The target is the CUB domain of ovochymase from Halocynthia roretzi.

Target sequence: CGGVKFLNGTNGTFQTAGFPLAYEANLDCTWVIEVEDGYKVRLNFQQFSLESSSSCKYDWAMLYNGEFAFEAQRIDTLCGYDVKLEDIFESTSNVMRIDFHSDFSFNKQGFLAMYTAV

Starting antibody Fv, numbered sequentially along each chain: VH: QVQLVESGGGVVRPGRSLRLSCAASGFTFSSYDMNWVRQAPGKGLEWVAYIFKDGVVKYYRDSVKGRFTISRDDSKNTLYLQMNSLRTEDTAVYYCARFDNTYDEETGQIIGDDVWGLGTTVTVSS VL: DIVMTQSPLSLSVTPGEPASISCRSSQSLVSDHGINRLDWYLQKPGHSPQLLIYLASNRFSGVPDRFSGSGSGTEYTLKISRVEAEDVGVYYCMQSLEWPDTFGQGTKLEIK

The predicted pose of the binder on its target:
């Protein structure tokens, strides 16, 4: 982590480092998914377990429309263990950005995410 | 020497704007989250806004959300608070504070708002 | 928001005697990882706040060992084993478990 990982194609997966083992503390990781122009990015999580808090204060995954983390383009902020396979997140364009942050963390598995062009 | 110095306070009428600055020195500013805490005359401390070291993720107390904007310029080692649509209840001394959210089990250090500025006074009155 | 309630709101202590300040939260401050997200600050007269105790029981660098913190869940205590003149000021607890961060009302410590 520390840089941007670029993903493309009609589908794919990505995960927190070490999944299904616990993710490390003090991470800042970014993925930018770009699919074919004219399509949107559909994202869901096969597994999702981050530190839980009602405000997602310490660990979180933030989803954005487009390549940049503009607050107005944020789709959602996720944490905890209630994110399920059937929960679907879609971009408004052919680009979606995912930022993962951890502060100090033990014993949470992180996530395995799947995306498709739709 | 680690130091935070606020400026930009003053006396203004309700509905006006002020911009507070917090100049940092003696540490790597870009490595730390920063926040603003205020204290109304004769009252206790009240957290106002927080900005992550990435300069992007920000949080605000509900009473200032939509009116105040926290920002940082790491090239100038400066934290800012843009305060719009000021109200009389915003009257306070405003402190900037450095937040260190790292935990090191080897040293036992788990840190919070470990460095505070001197404060700058904002008075909103008609 | 998590409400932090301190008691007493004021105390007057003879130098050399102990002091104890309690802080109660409206919900548990124990994180998903078992960490007590409660800090203590001192604001001396005419000065900005300074960190004393972080995560319930850890003394910040340079804080004398006569200061100690304890507690878990919803109840926390700051103790000063032997109060000195330099300890005068207002003590605040603060929770950092959830946004927004919230402080107790403060406890003013004075010397008799």
């Amino acid at each position: 982590c520390g840089g941007v990982k670029f993903l493309n194609g009609t589908n794919g997966t990505f995960q927190t480092a070490g999944f299904p083992l616990a993710y490390e503390a003090n991470l800042d990781c970014t993925w930018v998914i770009e699919v074919e122009d004219g399509y949107k990015v559909r994202l869901n999580f096969q597994q999702f377990s981050l530190e839980s808090s009602s405000s997602c204060k310490y660990d979180w995954a933030m989803l954005y429309n487009g390549e940049f983390a503009f607050e107005a383009q944020r789709i959602d902020t996720l944490c905890g263990y209630d994110v399920k396979l059937e929960d679907i997140f879609e971009s408004t364009s052919n680009v979606m950005r995912i930022d993962f942050h951890s502060d100090f963390s033990f014993n949470k598995q992180g996530f395995l995410a799947m995306y498709t062009a739709v | 020497q680690v130091q935070l110095v606020e400026s930009g306070g003053g006396v203004v009428r309700p509905g006006r704007s002020l911009r507070l600055s917090c100049a940092a020195s003696g540490f790597t500013f870009s490595s730390y989250d920063m926040n603003w805490v205020r204290q109304a005359p004769g009252k206790g401390l009240e957290w106002v806004a927080y900005i992550f070291k990435d300069g992007v993720v920000k949080y605000y107390r509900d009473s200032v959300k939509g009116r105040f904007t926290i920002s940082r310029d790491d090239s100038k080692n400066t934290l800012y608070l843009q305060m719009n649509s000021l109200r009389t209840e915003d009257t306070a001394v405003y402190y900037c504070a450095r937040f260190d959210n790292t935990y090191d089990e080897e040293t036992g250090q788990i840190i919070g708002d470990d460095v505070w500025g001197l404060g700058t006074t904002v008075t909103v009155s008609s | 928001d998590i409400v932090m309630t301190q008691s007493p709101l004021s105390l007057s202590v003879t130098p050399g005697e102990p002091a104890s300040i309690s802080c109660r939260s409206s919900q548990s401050l124990v994180s998903d990882h078992g960490i007590n997200r409660l800090d203590w600050y001192l604001q001396k007269p005419g000065h900005s706040p300074q960190l004393l105790i972080y995560l319930a029981s850890n003394r910040f660098s340079g804080v004398p060992d006569r200061f100690s913190g304890s507690g878990s869940g919803t109840e926390y205590t700051l103790k000063i084993s032997r109060v000195e003149a330099e300890d005068v000021g207002v003590y605040y607890c603060m929770q950092s478990l959830e946004w927004p961060d919230t402080f107790g009302q403060g406890t003013k410590l004075e010397i008799k």

All structures and changes in binding are computed from predicted interfaces, not measured.

## Round 1: VH Y103V and VL E98Y

Predicted affinity falls sharply when VH Y103V and VL E98Y enter the starting design. Beforehand, Tyr103 in CDR-H3 lies against target Phe104, and Glu98 in CDR-L3 hydrogen-bonds to target Ser54 and Ser55. The variant cannot be placed reliably. Losing either the aromatic ring or a carboxylate suited to this serine-rich loop could be responsible.

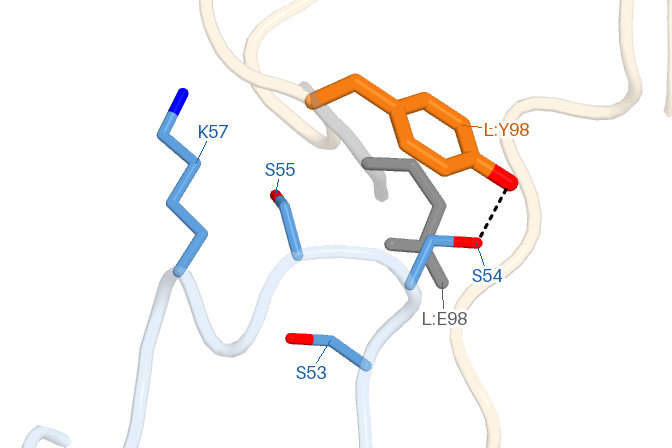
VL E98Y beside target Ser53, Ser54, Ser55 and Lys57, with the old side chain gray, the new one orange and target residues blue. Here and below, any dashes link polar atoms that lie close in one sampled model; only those that persist from model to model count as bonds in the text.

## Round 2: VH V57W and VL R37Y

VH V57W with VL R37Y is predicted to destabilize the complex severely. Val57 in CDR-H2 rests on target strand residues Trp60 and Met62, while Arg37 in CDR-L1 contacts target Tyr58 and forms a salt bridge with target Asp103. With no dependable pose, crowding by tryptophan and loss of the positive charge both remain possible causes.

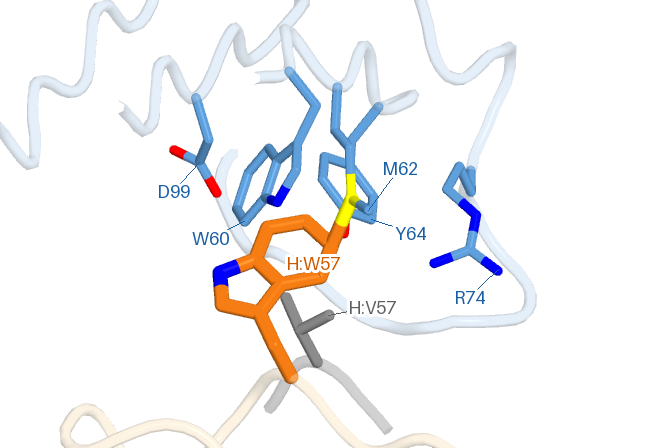
VH V57W near target Trp60, Met62 and Tyr64.

## Round 3: VL L97D

Predicted binding is weaker with VL L97D, so the starting design remains the parent sequence. Leu97 in CDR-L3 only grazes target Lys57 and Tyr58, and the variant's placement is uncertain. Such marginal contacts do not explain the loss.

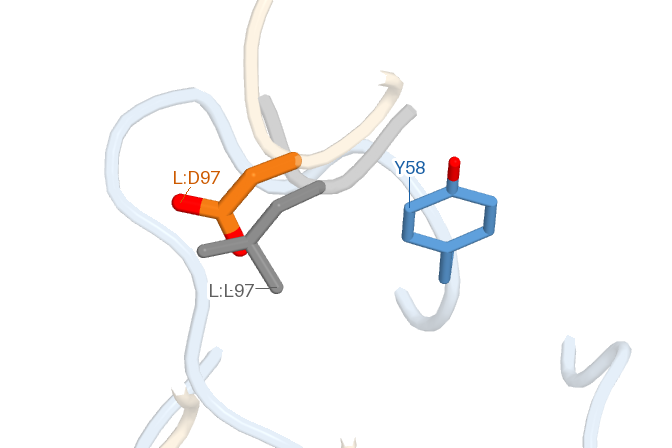
VL L97D beside target Tyr58.

## Round 4: VL H33S

With VL H33S, predicted affinity rises, and the mutation joins the parent sequence. His33 in CDR-L1 hydrogen-bonds to target Glu51 and the Phe106 backbone, and presses against target Ser105 and Phe106. Serine keeps only the Glu51 bond, while VH Lys53 gains a salt bridge with target Asp28. A smaller polar residue may let the Fv settle more favorably.

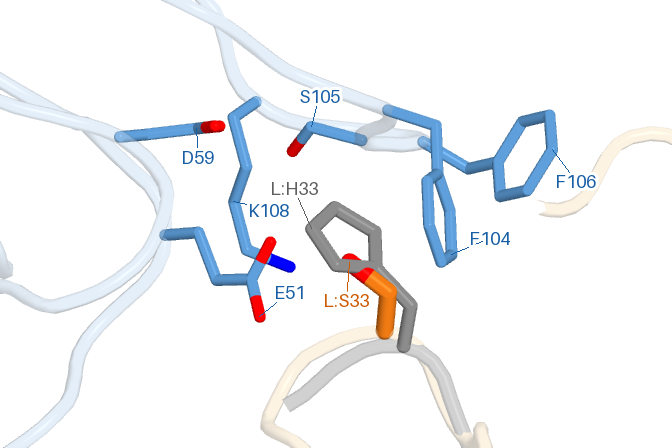
VL H33S among target Glu51, Ser105 and Phe106.

## Round 5: VL S31A and W99D

Combining VL S31A and W99D makes predicted affinity decrease greatly. Ser31 in CDR-L1 scarcely reaches target Glu51, whereas Trp99 in CDR-L3 covers target Ser55 and Lys57 and bonds to Ser55 through its own backbone. No trustworthy pose emerges. Removal of the indole seems the likelier cause, although neither mutation is tested alone.

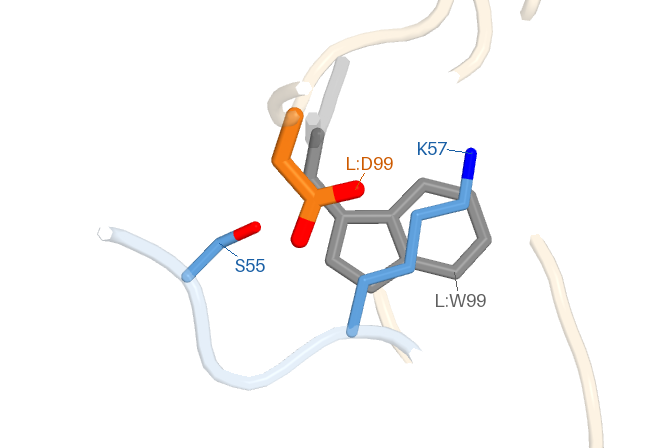
VL W99D overlaid on the parent's pose, with target Ser55 and Lys57.

## Round 6: VH V56L and VL D32T

For VH V56L plus VL D32T, predicted binding is much weaker. In CDR-H2, leucine retains little of valine's contact with target Ala69. In CDR-L1, threonine keeps the hydrogen bond to the target Ser52 backbone but loses aspartate's salt bridge with target Lys108 and hydrogen bond to target Tyr81. VH Ile110 also leaves target Phe104. The missing carboxylate plausibly matters, but its share is unresolved.

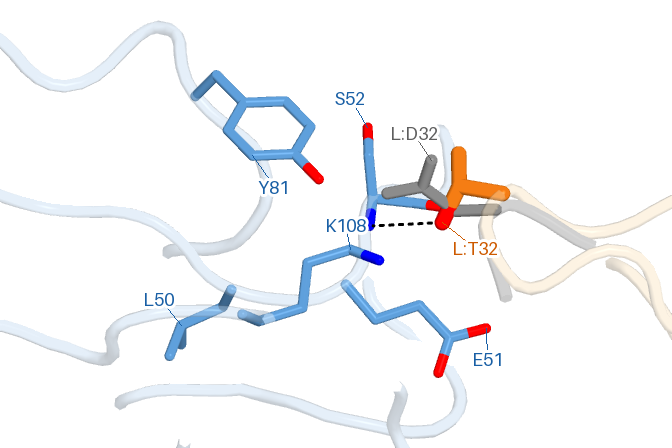
VL D32T with target Glu51, Ser52, Tyr81 and Lys108.

## Round 7: VH V57I

VH V57I leaves predicted affinity essentially unchanged and is not retained. Isoleucine meets target Trp60 and Met62 as valine does, suggesting that this hydrophobic patch tolerates an extra carbon. Elsewhere, VL Trp99 loses its backbone hydrogen bond to target Ser55.

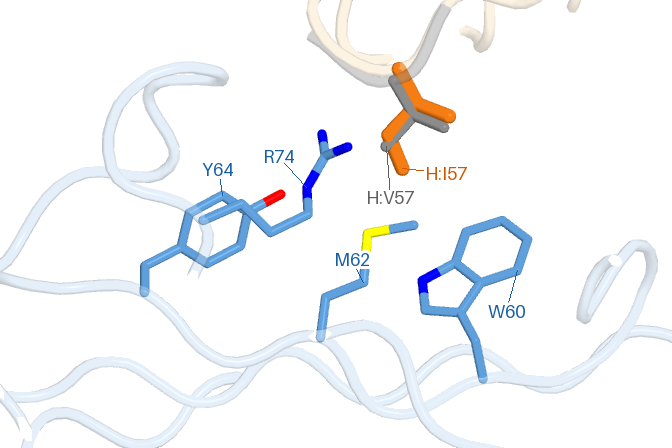
VH V57I near target Trp60, Met62, Tyr64 and Arg74.

## Round 8: VL W99N

Predicted affinity falls steeply with VL W99N alone. The variant's binding geometry is unresolved, but asparagine lacks the broad ring that tryptophan lays against target Ser55 and Lys57. Together with round 5, this suggests that small polar residues cannot replace that surface.

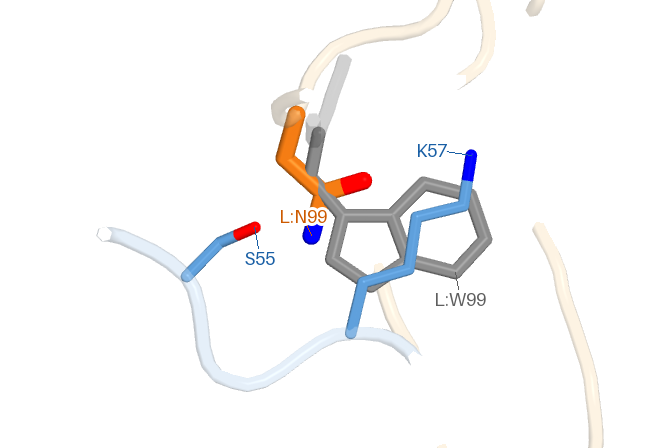
VL W99N overlaid on the parent's pose, beside target Ser55 and Lys57.

## Round 9: VH N101S

Predicted binding is about the same with VH N101S, and the parent sequence keeps asparagine. Either residue at this CDR-H3 position merely brushes target Asn26, so little appears to be at stake in this background.

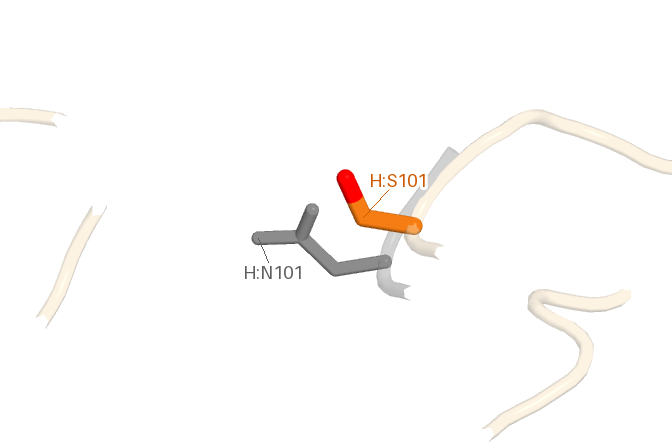
VH N101S, with no target residue close enough to draw.

## Round 10: VH N101S and VL R37E

Pairing VH N101S with VL R37E is predicted to destabilize the complex greatly. Because N101S alone is neutral, R37E is the probable cause. In the parent, VL Arg37 lies against target Tyr58 and Phe104. Glutamate might lose this packing and repel nearby target Asp103, though no reliable pose confirms it.

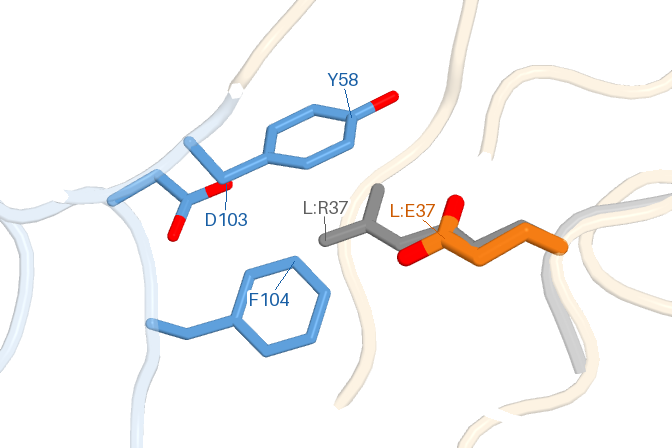
VL R37E overlaid on the parent's pose, with target Tyr58, Asp103 and Phe104.

## Round 11: VL R37K and L97R

Predicted affinity decreases with VL R37K and L97R. Lysine preserves the contacts with target Tyr58 and Phe104, VL Arg97 adds a hydrogen bond to the target Ser52 backbone, and VL Glu98 gains one to target Ser53. However, VL Asp32 loses its packing against target Tyr81 and its salt bridge with target Lys108, which may outweigh those gains.

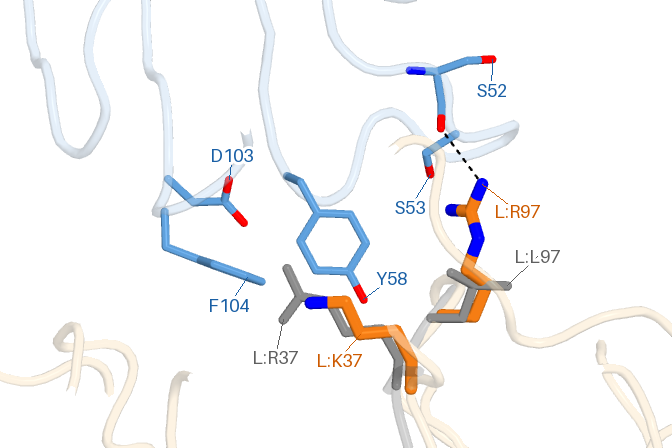
VL R37K and L97R with target Ser52, Ser53, Tyr58, Asp103 and Phe104.

## Round 12: VL D32W and S33Y

With VL D32W and S33Y, predicted binding is far weaker. In the parent, Asp32 engages target Ser52, Tyr81 and Lys108, and Ser33 hydrogen-bonds to target Glu51. The variant has no well-defined placement. Adjacent aromatic residues remove the negative charge and may overfill this polar site.

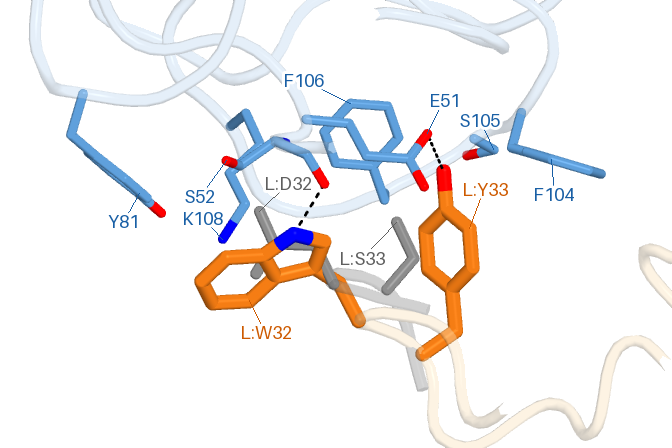
VL D32W and S33Y among target Glu51, Ser52, Tyr81, Phe106 and Lys108.

## Round 13: VH D100V and I111S

Predicted affinity increases with VH D100V and I111S, and both are carried forward. Neither original CDR-H3 residue contacts the target consistently; valine does not either, and serine only skims target Phe104. VH Asn101, however, now sits against target Tyr58 and Phe104 and hydrogen-bonds to target Asp103, while VH Ile110 loses its Phe104 contact. The pair may act by reshaping the loop.

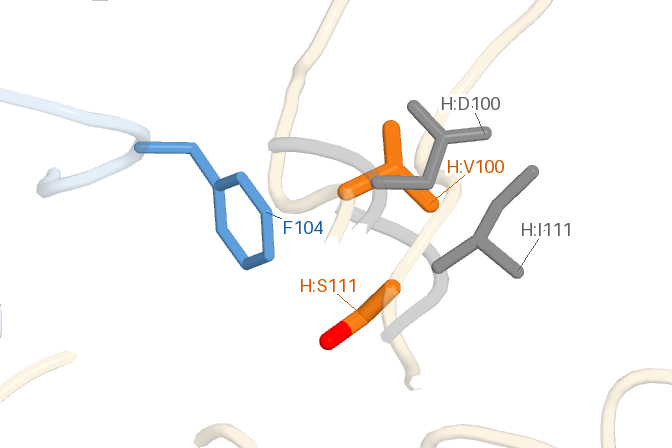
VH D100V and I111S with target Phe104.

## Round 14: VH D113F

VH D113F is predicted to stabilize the complex and enters the parent sequence. This CDR-H3 position has no persistent target contact before or after, and VL Arg37 loses a salt bridge with target Asp103. The contacts therefore leave the gain unexplained.

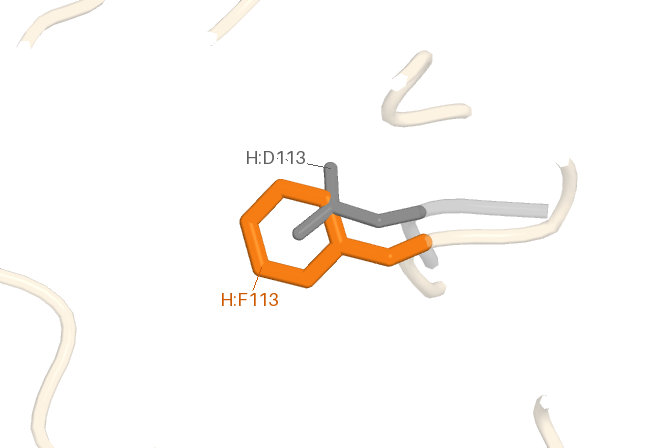
VH D113F, with no target residue within drawing range.

## Round 15: VH K53N and VL S96I

When VH K53N accompanies VL S96I, predicted affinity falls sharply, and neither is kept. Asparagine in CDR-H2 gives up the salt bridge with target Asp28. Isoleucine in CDR-L3 keeps the backbone hydrogen bonds to target Lys57 and Tyr58 but lacks serine's side-chain bond to Tyr58. VH Phe52 and Asn101 lose packing against target Trp60 and Tyr58, respectively, although VL Arg37 regains its salt bridge. Either mutation could account for the decline.

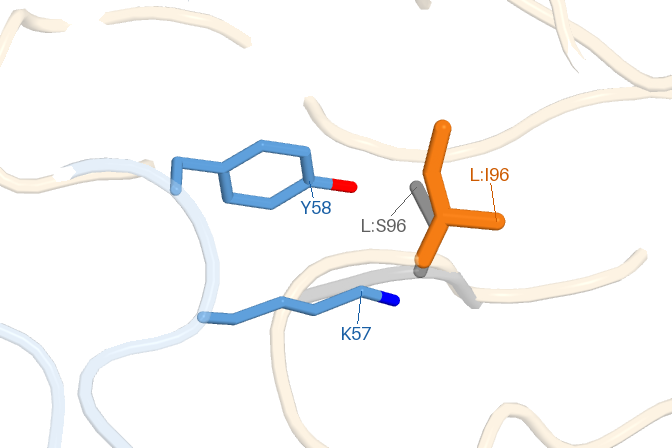
VL S96I beside target Lys57 and Tyr58.

## Final design and preferred chemistry

The highest-ranked design, from round 14, carries VL H33S and VH D100V, I111S and D113F. Its interface is modelled with confidence, and its predicted binding is much stronger than that of the starting design.

Final sequence: VH: QVQLVESGGGVVRPGRSLRLSCAASGFTFSSYDMNWVRQAPGKGLEWVAYIFKDGVVKYYRDSVKGRFTISRDDSKNTLYLQMNSLRTEDTAVYYCARFVNTYDEETGQISGFDVWGLGTTVTVSS VL: DIVMTQSPLSLSVTPGEPASISCRSSQSLVSDSGINRLDWYLQKPGHSPQLLIYLASNRFSGVPDRFSGSGSGTEYTLKISRVEAEDVGVYYCMQSLEWPDTFGQGTKLEIK

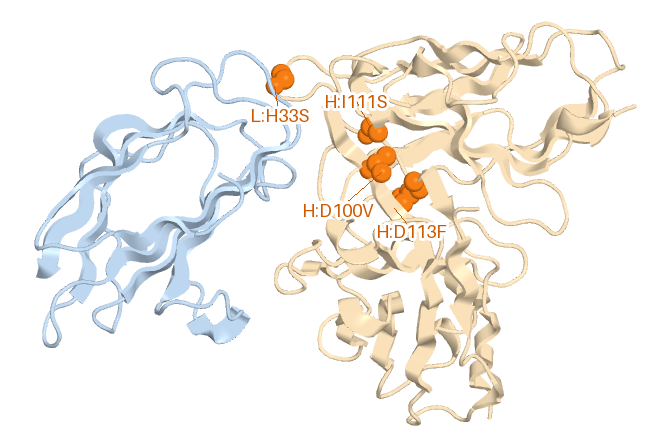
The final complex, with the target pale blue, the binder pale orange and side chains that differ from the start as orange spheres.

Against the target's Glu51 to Tyr58 segment, the predictions favor compact polar residues in CDR-L1: VL Asp32, which also reaches target Tyr81 and Lys108, and serine over histidine at VL 33. In CDR-L3 they favor the large aromatic VL Trp99, accompanied by hydrogen-bonding VL Ser96 and Glu98 and by VL Asp101 opposite target Lys57. VL Arg37 supplies a long, basic side chain against target Tyr58.

In VH, the favored design has aromatic Phe52 and aliphatic Val57 at target Trp60, with isoleucine tolerated at 57. VH Val56 meets target Ala69, VH Lys53 pairs with target Asp28, and VH Asn101 and Tyr103 contact target Phe104. CDR-H3 positions with little direct contact also influence predicted affinity.

The predictions disfavor small polar residues at VL 99, aspartate at VL 97 and probably an acid at VL 37. On the less certain evidence of paired mutations, they also disfavor bulky aromatics at VL 32, 33 and 98 or VH 57, and removal of the charge at VL 32 or VH 53.